Biochemist: The target is the archaeal small ribosomal subunit protein eS6: MSANSRSRCNMAEFKTIISDPKSRKAFNHALSESDSSALIGRSIGDEIDGIFVNLPGYRLQITGGSDGSGVPMRPGLPGGRRQRMLLSHSTGFRPQRPGQRKRKMVRGQDLGPEVSQLNLKIIEYGPKPVEELLGAEG

The starting antibody Fv is: VH: QVQLVQSGAEVKKPGASVKVSCKAFGYTSTTYYIHWVRQAPGQGLEWVGWITMKNGNTNYAQKFQGRVTMTRDTSISTAYMELSRLRSDDTAVYYCARLPLPTAYMDIWGQGTMVTVSS VL: DIQMTQSPSSVSASVGDRVTIACRASESVKLHLNWYQQRPGKAPQLLIYAAIILYSGVPSRFSGSGSGTDFTLTINSLQPEDFATYYCQQFDINSITFGGGTKLEIK

Modelled complex:
Amino acid sequence: MSANSRSRCNMAEFKTIISDPKSRKAFNHALSESDSSALIGRSIGDEIDGIFVNLPGYRLQITGGSDGSGVPMRPGLPGGRRQRMLLSHSTGFRPQRPGQRKRKMVRGQDLGPEVSQLNLKIIEYGPKPVEELLGAEG
Amino acid sequence: QVQLVQSGAEVKKPGASVKVSCKAFGYTSTTYYIHWVRQAPGQGLEWVGWITMKNGNTNYAQKFQGRVTMTRDTSISTAYMELSRLRSDDTAVYYCARLPLPTAYMDIWGQGTMVTVSS
Amino acid sequence: DIQMTQSPSSVSASVGDRVTIACRASESVKLHLNWYQQRPGKAPQLLIYAAIILYSGVPSRFSGSGSGTDFTLTINSLQPEDFATYYCQQFDINSITFGGGTKLEIK
Repeated sequence: MSANSRSRCNMAEFKTIISDPKSRKAFNHALSESDSSALIGRSIGDEIDGIFVNLPGYRLQITGGSDGSGVPMRPGLPGGRRQRMLLSHSTGFRPQRPGQRKRKMVRGQDLGPEVSQLNLKIIEYGPKPVEELLGAEG
Repeated sequence: QVQLVQSGAEVKKPGASVKVSCKAFGYTSTTYYIHWVRQAPGQGLEWVGWITMKNGNTNYAQKFQGRVTMTRDTSISTAYMELSRLRSDDTAVYYCARLPLPTAYMDIWGQGTMVTVSS
Repeated sequence: DIQMTQSPSSVSASVGDRVTIACRASESVKLHLNWYQQRPGKAPQLLIYAAIILYSGVPSRFSGSGSGTDFTLTINSLQPEDFATYYCQQFDINSITFGGGTKLEIK
């Protein structure tokens, strides 16, 4: 019996992508329901204790994420809801006419239960190497 | 400097209720839990439950379901625990403790409130 | 609920001794284990979190080890202020349990 079958019906379970600046590698790590629930309400830019991603002694920063439909979180946008935003010349949009904007679906910067992927960056290292802690398919 | 200060000792009769307060000083964020942990005389620590300061969500240990109510008032940075239908085995020191998000440990503890239940 | 069993329930030791205290979980808690010190008449204080990480301001003579179900707190070169009761605690935000405690007494 799957350990998380009932949990998926009722609770958040984030998949994290952890960027390691020293090794220039990324690691995938799925959070338990308990660890995911502890992160609800945090925002892009916030720091978290590494124990929530099985990296004791580390500190990480939330750099982004997306929901189950692939809608990305946008830094600086309050709340945790989807909304369409008019975007000017910026990343992902180049106007064809002066003053042109394009509506894109984005999500606010706050973590909610609808988030499925969470992007993290290591900012302080703990006593054990990342590969030892996460490479063993924890 | 962060500090939790609890209300004073209480003496109650069986069947009564008690409400203990826990006021935070030196910390104005609401991104933390207040946990309540009790300790009967000569005994170990027992978790009662937690409340989030931000939105007032609670979670109670099964043993206390139906008898405990936790509330908070963010305007004065105070959490409350009320325990009803008191019994003599509820005699204990009741501690509040802070769990700041995003940590997984209780870093600051109140001084404790002795609640004595006797006939 | 996850049961946490500490051993021994008490230990007598002298200043300068090395002491180890064991904590066992009824099922794996990975590294989600904290250690607290409680001096007589005082509230508990955090010593070790995430099984192995020394909390800020805690003397280096304290250390934690273990993972999964078996954990150890070690105190090297006991000092007079170390005579206290020690508790392990597993954390799951939905269910928290403490060990029964280990009282460390002066011999």

Structural biologist: Every structure and change in binding here is predicted rather than measured.

Biochemist: Numbering each chain sequentially, with H: and L: for heavy and light and no prefix for the target, would L:I53→M bind better or worse than the start?

Structural biologist: L:I53, in CDR-L2, rests against P56, G57 and P127. The variant is predicted to bind better and becomes the parent sequence. Methionine keeps those partners, while L:I52 gains contact with P56 and L:H32 packs against D35. Its flexibility may help the light chain settle.

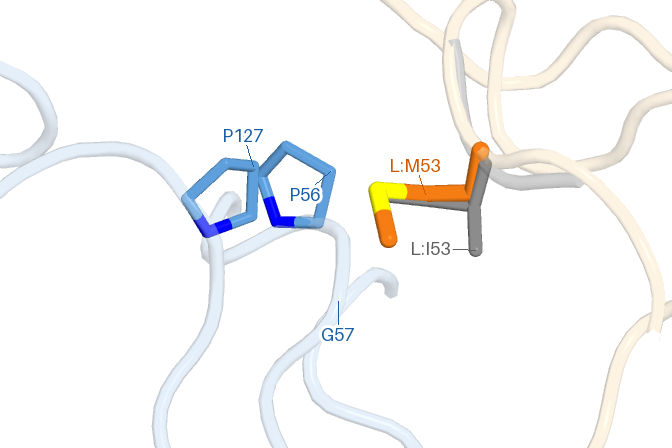
L:I53→M beside P56, G57 and P127, with the old side chain gray, the new one orange and target residues blue. The close-ups each come from a single predicted structure, whose polar contacts are dashed; the text counts only contacts that most of the models share.

Biochemist: Does L:I52→E, next door, tend to improve or spoil binding?

Structural biologist: L:I52 lies against P56, and the mutation is predicted to spoil binding badly. No reliable bound arrangement emerges. A carboxylate probably suits the nonpolar proline ring poorly.

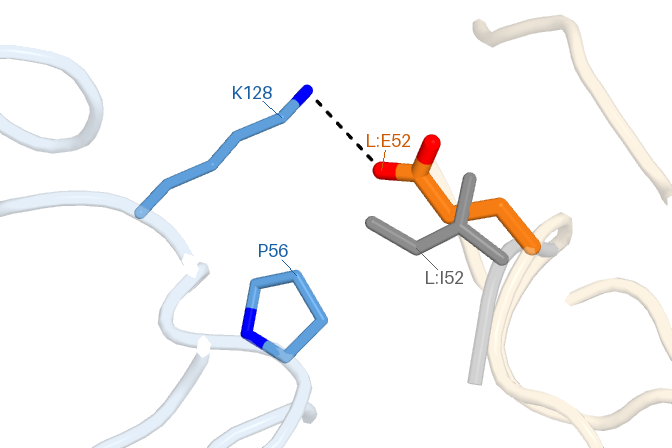
L:I52→E with target residues P56 and K128.

Biochemist: What would you expect from H:Y105→W in CDR-H3?

Structural biologist: The tyrosine only grazes D49. Expect weaker binding, likely. Tryptophan packs against D49 and L:I93 reaches S37, so the contacts don't explain the decline.

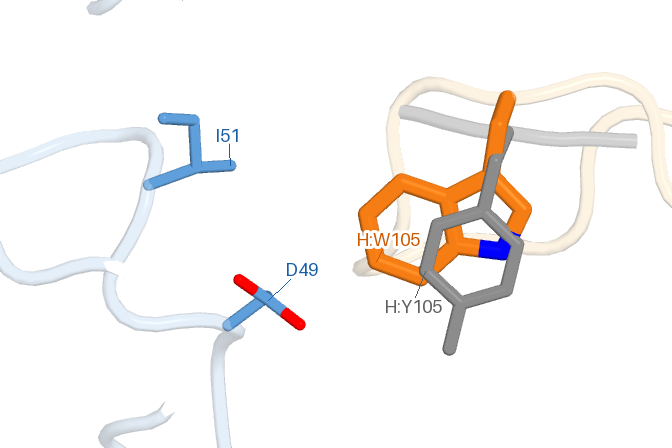
H:Y105→W with target residues D49 and I51.

Biochemist: True or false: H:T31→D together with L:M53→I changes binding very little.

Structural biologist: H:T31, in CDR-H1, has no steady partner, while L:M53 covers P56, G57 and P127. False; predicted binding improves, and this becomes the parent sequence. The restored isoleucine keeps those contacts, and H:D31 forms a salt bridge with R42. H:P102 leaves E47, takes over packing against R42 from H:L101, and gains a backbone hydrogen bond with D49, though H:K54 now sits near the similarly charged R42. Only H:D31 distinguishes this design from the start, so its charge pairing plausibly helps.

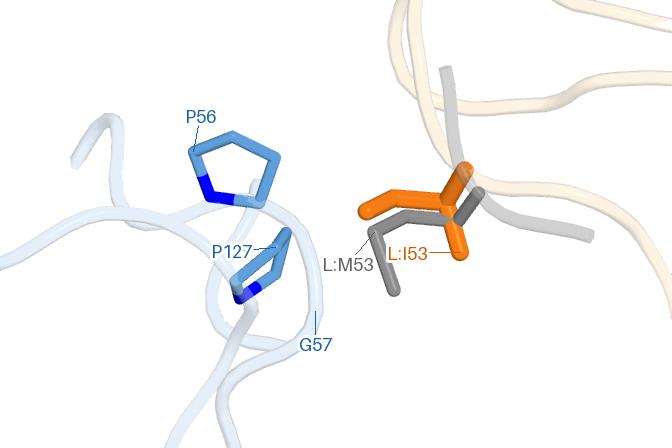
L:M53→I with target residues P56, G57 and P127.

Biochemist: Does a variant with L:I52→W and L:I93→Y bind less or more avidly?

Structural biologist: L:I52 touches P56 and K128, and the backbone of L:I93, in CDR-L3, hydrogen-bonds to S34. Less avidly, by prediction. Those contacts survive, and tyrosine adds S37 and A38, but the antibody shifts and loses the R42 salt bridge. Extra bulk may displace it, though neither mutation can be singled out.

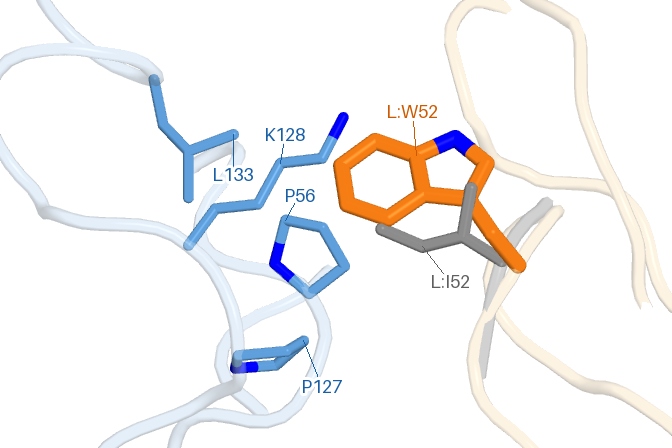
L:I52→W with target residues P56, P127, K128 and L133.

Biochemist: Will the target be bound less tightly after L:K30→E?

Structural biologist: This CDR-L1 lysine hydrogen-bonds to S32 and forms a salt bridge with D35. Yes, less tightly in the model. Glutamate loses both interactions and puts negative charge beside D35, presumably turning attraction into repulsion.

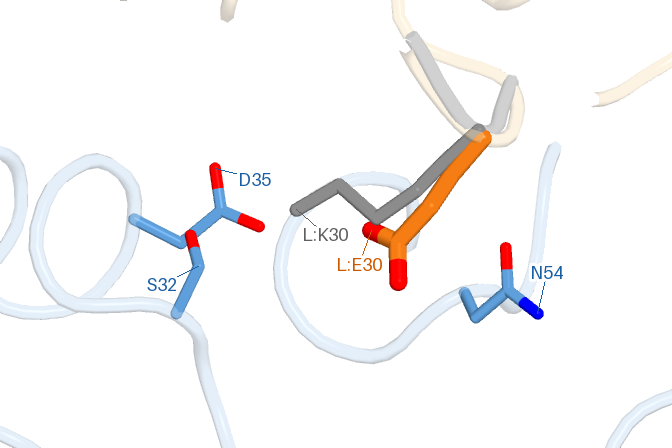
L:K30→E with target residues S32, D35 and N54.

Biochemist: Would H:G56→T bind better or worse than the parent sequence?

Structural biologist: This CDR-H2 glycine makes no lasting contact. Neither; predicted binding is about the same, and the parent sequence stays. Threonine finds no partner either, probably because it sits too far away.

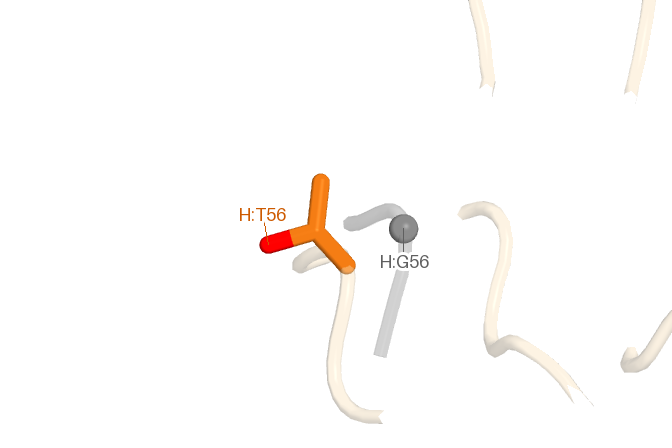
H:G56→T, with no target residue close enough to be drawn.

Biochemist: Does combining H:P102→S with L:N94→G improve or spoil binding?

Structural biologist: H:P102 sits against R42 and I48 and bonds backbone to backbone with D49, while L:N94 just brushes S34. The pair seems to do neither in the prediction, and isn't kept. Serine retains the D49 bond and adds a backbone bond to R59. The antibody shifts, bringing H:A104 against D49 and F52 but breaking the R42 salt bridge and the contact between L:I52 and P56. Gains and losses may cancel.

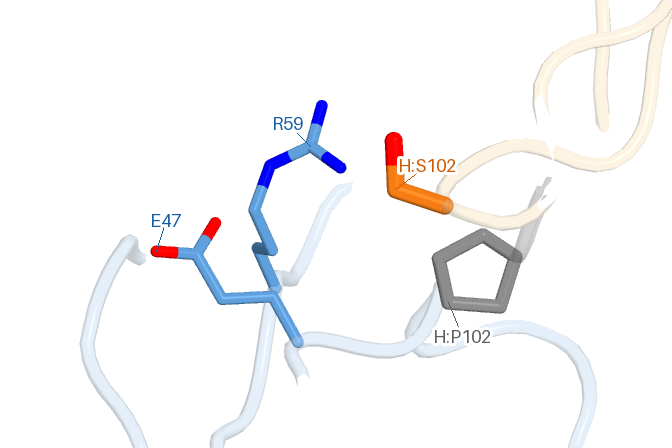
H:P102→S with target residues E47 and R59, the old binder laid onto the new pose.

Biochemist: What would you expect from L:K30→G?

Structural biologist: That again removes the lysine that engages S32 and D35. Expect weaker binding, likely. Glycine holds neither partner. Since it introduces no repulsion, the lysine's own interactions appear to matter.

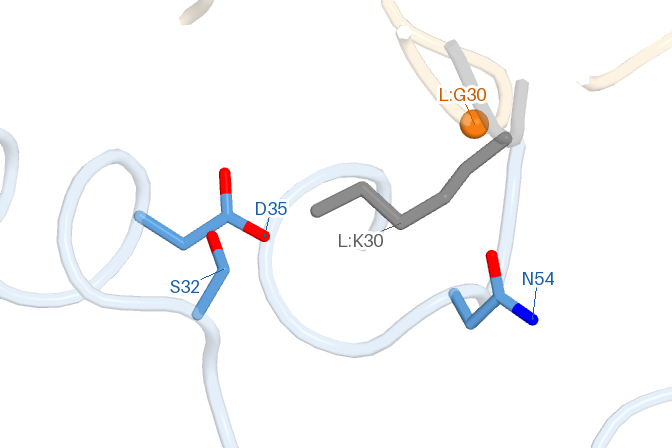
L:K30→G with target residues S32, D35 and N54.

Biochemist: True or false: L:L31→I changes binding very little.

Structural biologist: This CDR-L1 leucine leans on P56. False; predicted binding deteriorates sharply. The antibody can no longer be placed with confidence. Isoleucine is equally hydrophobic but branches closer to the backbone, which may distort the loop's fit.

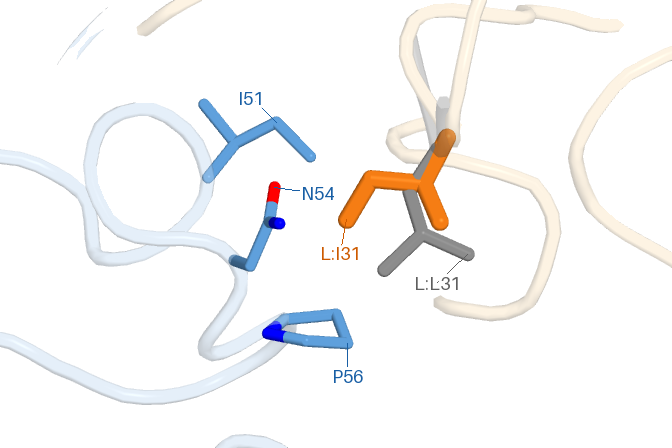
L:L31→I with target residues I51, N54 and P56, the variant laid onto the earlier design's pose.

Biochemist: Does the L:D92→G variant bind less or more avidly?

Structural biologist: L:D92, in CDR-L3, hydrogen-bonds to S34 on a target helix. Far less avidly, the prediction says, with no dependable binding geometry. Glycine removes the side chain that accepts that bond and may also loosen the loop.

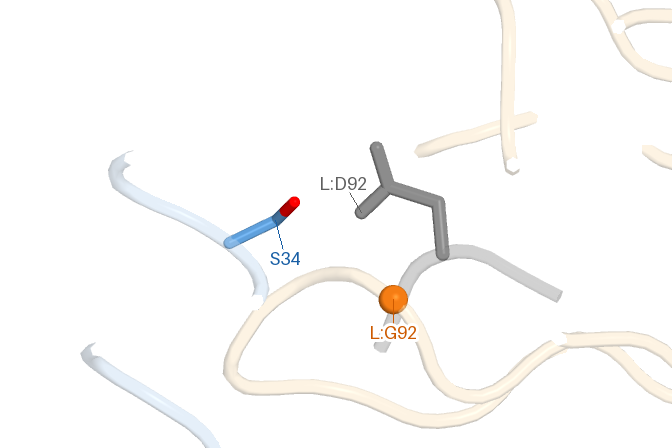
L:D92→G with target residue S34.

Biochemist: Will the target be bound less tightly after H:T103→H?

Structural biologist: This CDR-H3 threonine only skims D49 and F52. Yes, much less tightly, as modelled. Histidine hydrogen-bonds to D49, but the antibody moves, losing the R42 salt bridge and the contact of L:I52 with P56. The ring probably needs more room than this spot offers.

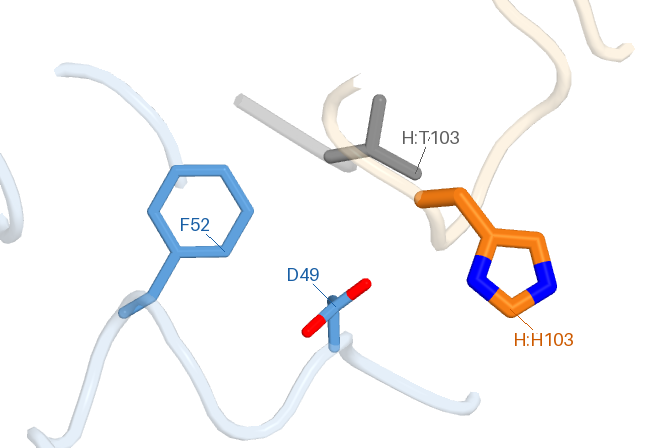
H:T103→H with target residues D49 and F52.

Biochemist: Would H:P102→G bind better or worse than the parent sequence?

Structural biologist: The proline contacts R42 and I48 and shares a backbone bond with D49. The variant is predicted to bind far better and becomes the parent sequence. Glycine keeps only the D49 bond, but H:Y33 and H:K54 now hydrogen-bond to the backbones of A38 and G41, respectively. H:K54 also escapes the charge of R42, although H:D31 nears the acidic D46 and L:I52 leaves K128. Having no side chain may let CDR-H3 settle against the target strand and bring neighboring loops into reach. Serine brought no such benefit, but it came with another mutation.

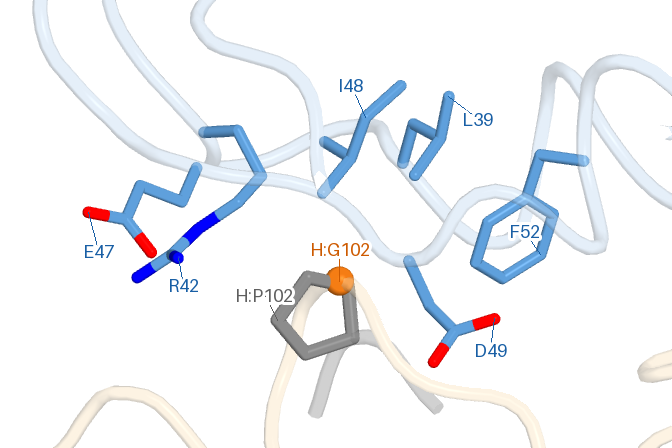
H:P102→G with target residues L39, R42, E47, I48, D49 and F52.

Biochemist: Does L:H32→F tend to improve or spoil binding?

Structural biologist: This CDR-L1 histidine hydrogen-bonds to D35 and lies against both D35 and I51. The mutation is predicted to do neither, so histidine stays. Phenylalanine keeps the packing and adds F52 but cannot make the hydrogen bond. H:A104 loses F52, and L:I93 loses its S34 bond and S37 contact. Added nonpolar contact may roughly repay those losses.

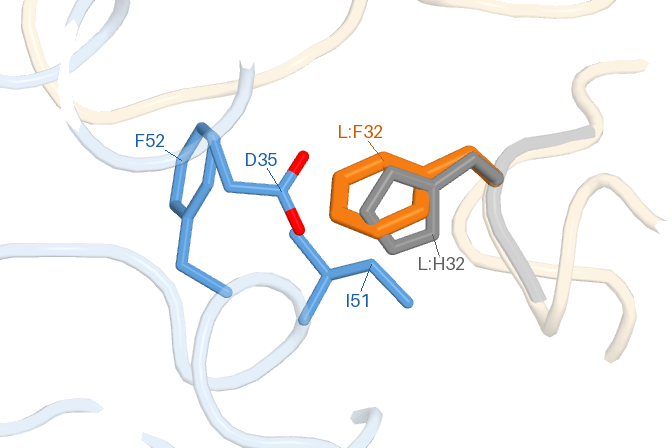
L:H32→F with target residues D35, I51 and F52.

Biochemist: What would you expect from L:L31→I together with L:F91→Y?

Structural biologist: L:L31 meets P56, and L:F91, in CDR-L3, meets A38. Expect much weaker binding, with no trustworthy placement on the target. L:L31→I did the same alone in an earlier round, so it may suffice here, leaving the tyrosine's effect unknown.

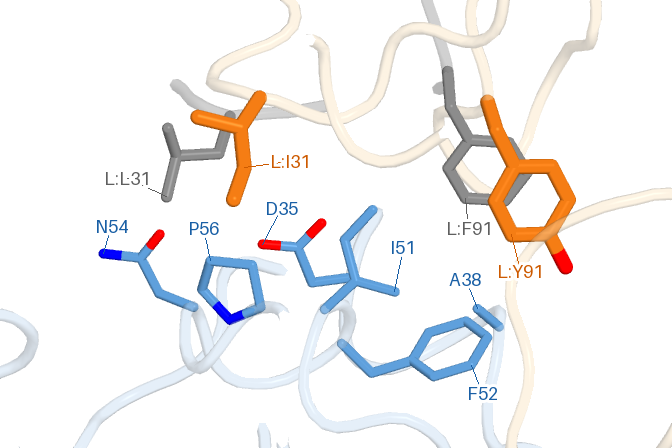
L:L31→I and L:F91→Y with target residues D35, A38, I51, F52, N54 and P56.

Biochemist: True or false: L:F91→S changes binding very little.

Structural biologist: The phenylalanine ring rests on A38. False; computed binding deteriorates. Serine makes no steady contact, H:Y33 loses its bond to A38, and packing disappears between H:L101 and G41 and between L:H32 and D35. The ring may brace loops from both chains.

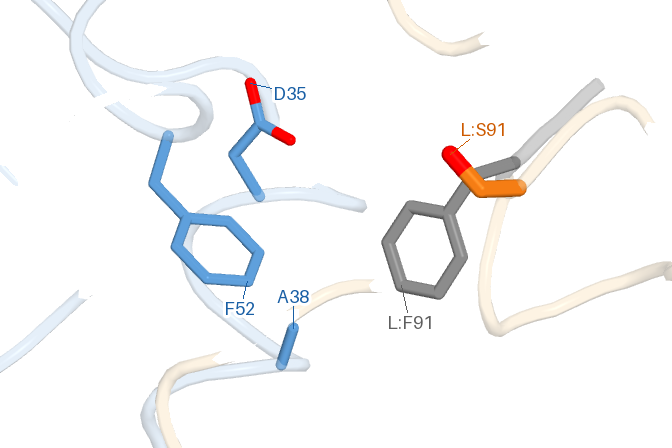
L:F91→S with target residues D35, A38 and F52.

Biochemist: Which design comes out best overall?

Structural biologist: The one carrying H:T31→D and H:P102→G, predicted to bind far better than the start, with a confidently modelled interface: VH: QVQLVQSGAEVKKPGASVKVSCKAFGYTSTDYYIHWVRQAPGQGLEWVGWITMKNGNTNYAQKFQGRVTMTRDTSISTAYMELSRLRSDDTAVYYCARLPLGTAYMDIWGQGTMVTVSS VL: DIQMTQSPSSVSASVGDRVTIACRASESVKLHLNWYQQRPGKAPQLLIYAAIILYSGVPSRFSGSGSGTDFTLTINSLQPEDFATYYCQQFDINSITFGGGTKLEIK

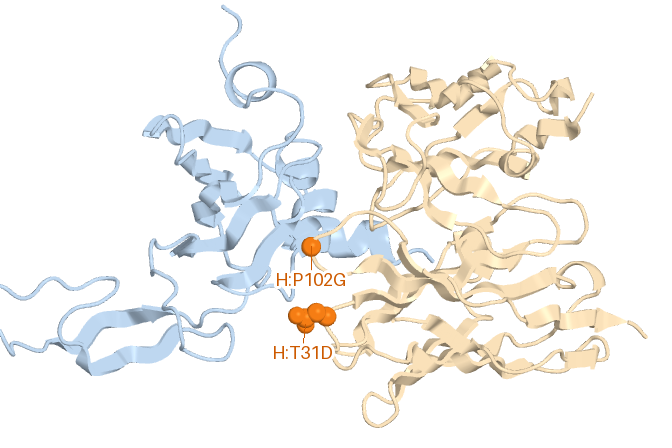
The whole final complex, with the target pale blue, the binder pale orange and side chains that differ from the start as orange spheres.

Biochemist: What does this target want from a binder?

Structural biologist: On the heavy chain, the predictions favor an acidic H:D31 facing R42 and a minimal H:G102 whose backbone pairs with D49. H:Y33 and H:K54 supply hydrogen bonds to the target backbone, while nonpolar H:L101 and H:A104 rest against R42 and F52, respectively.

On the light chain, they favor hydrophobic side chains around P56: L:L31, L:A50, L:I52 and L:I53, where methionine also serves. The helix from E33 to A38 suits a positive L:K30 at D35, a hydrogen-bond acceptor at L:D92 for S34, and the aromatic L:F91 against A38. Either histidine or phenylalanine fits at L:32.

They disfavor negative charge at L:30 or L:52, isoleucine at L:31, stripping down the side chains at L:30, L:91 or L:92, and larger residues at H:103 or H:105. An added local contact is no guarantee of better predicted binding, especially when it costs the R42 salt bridge.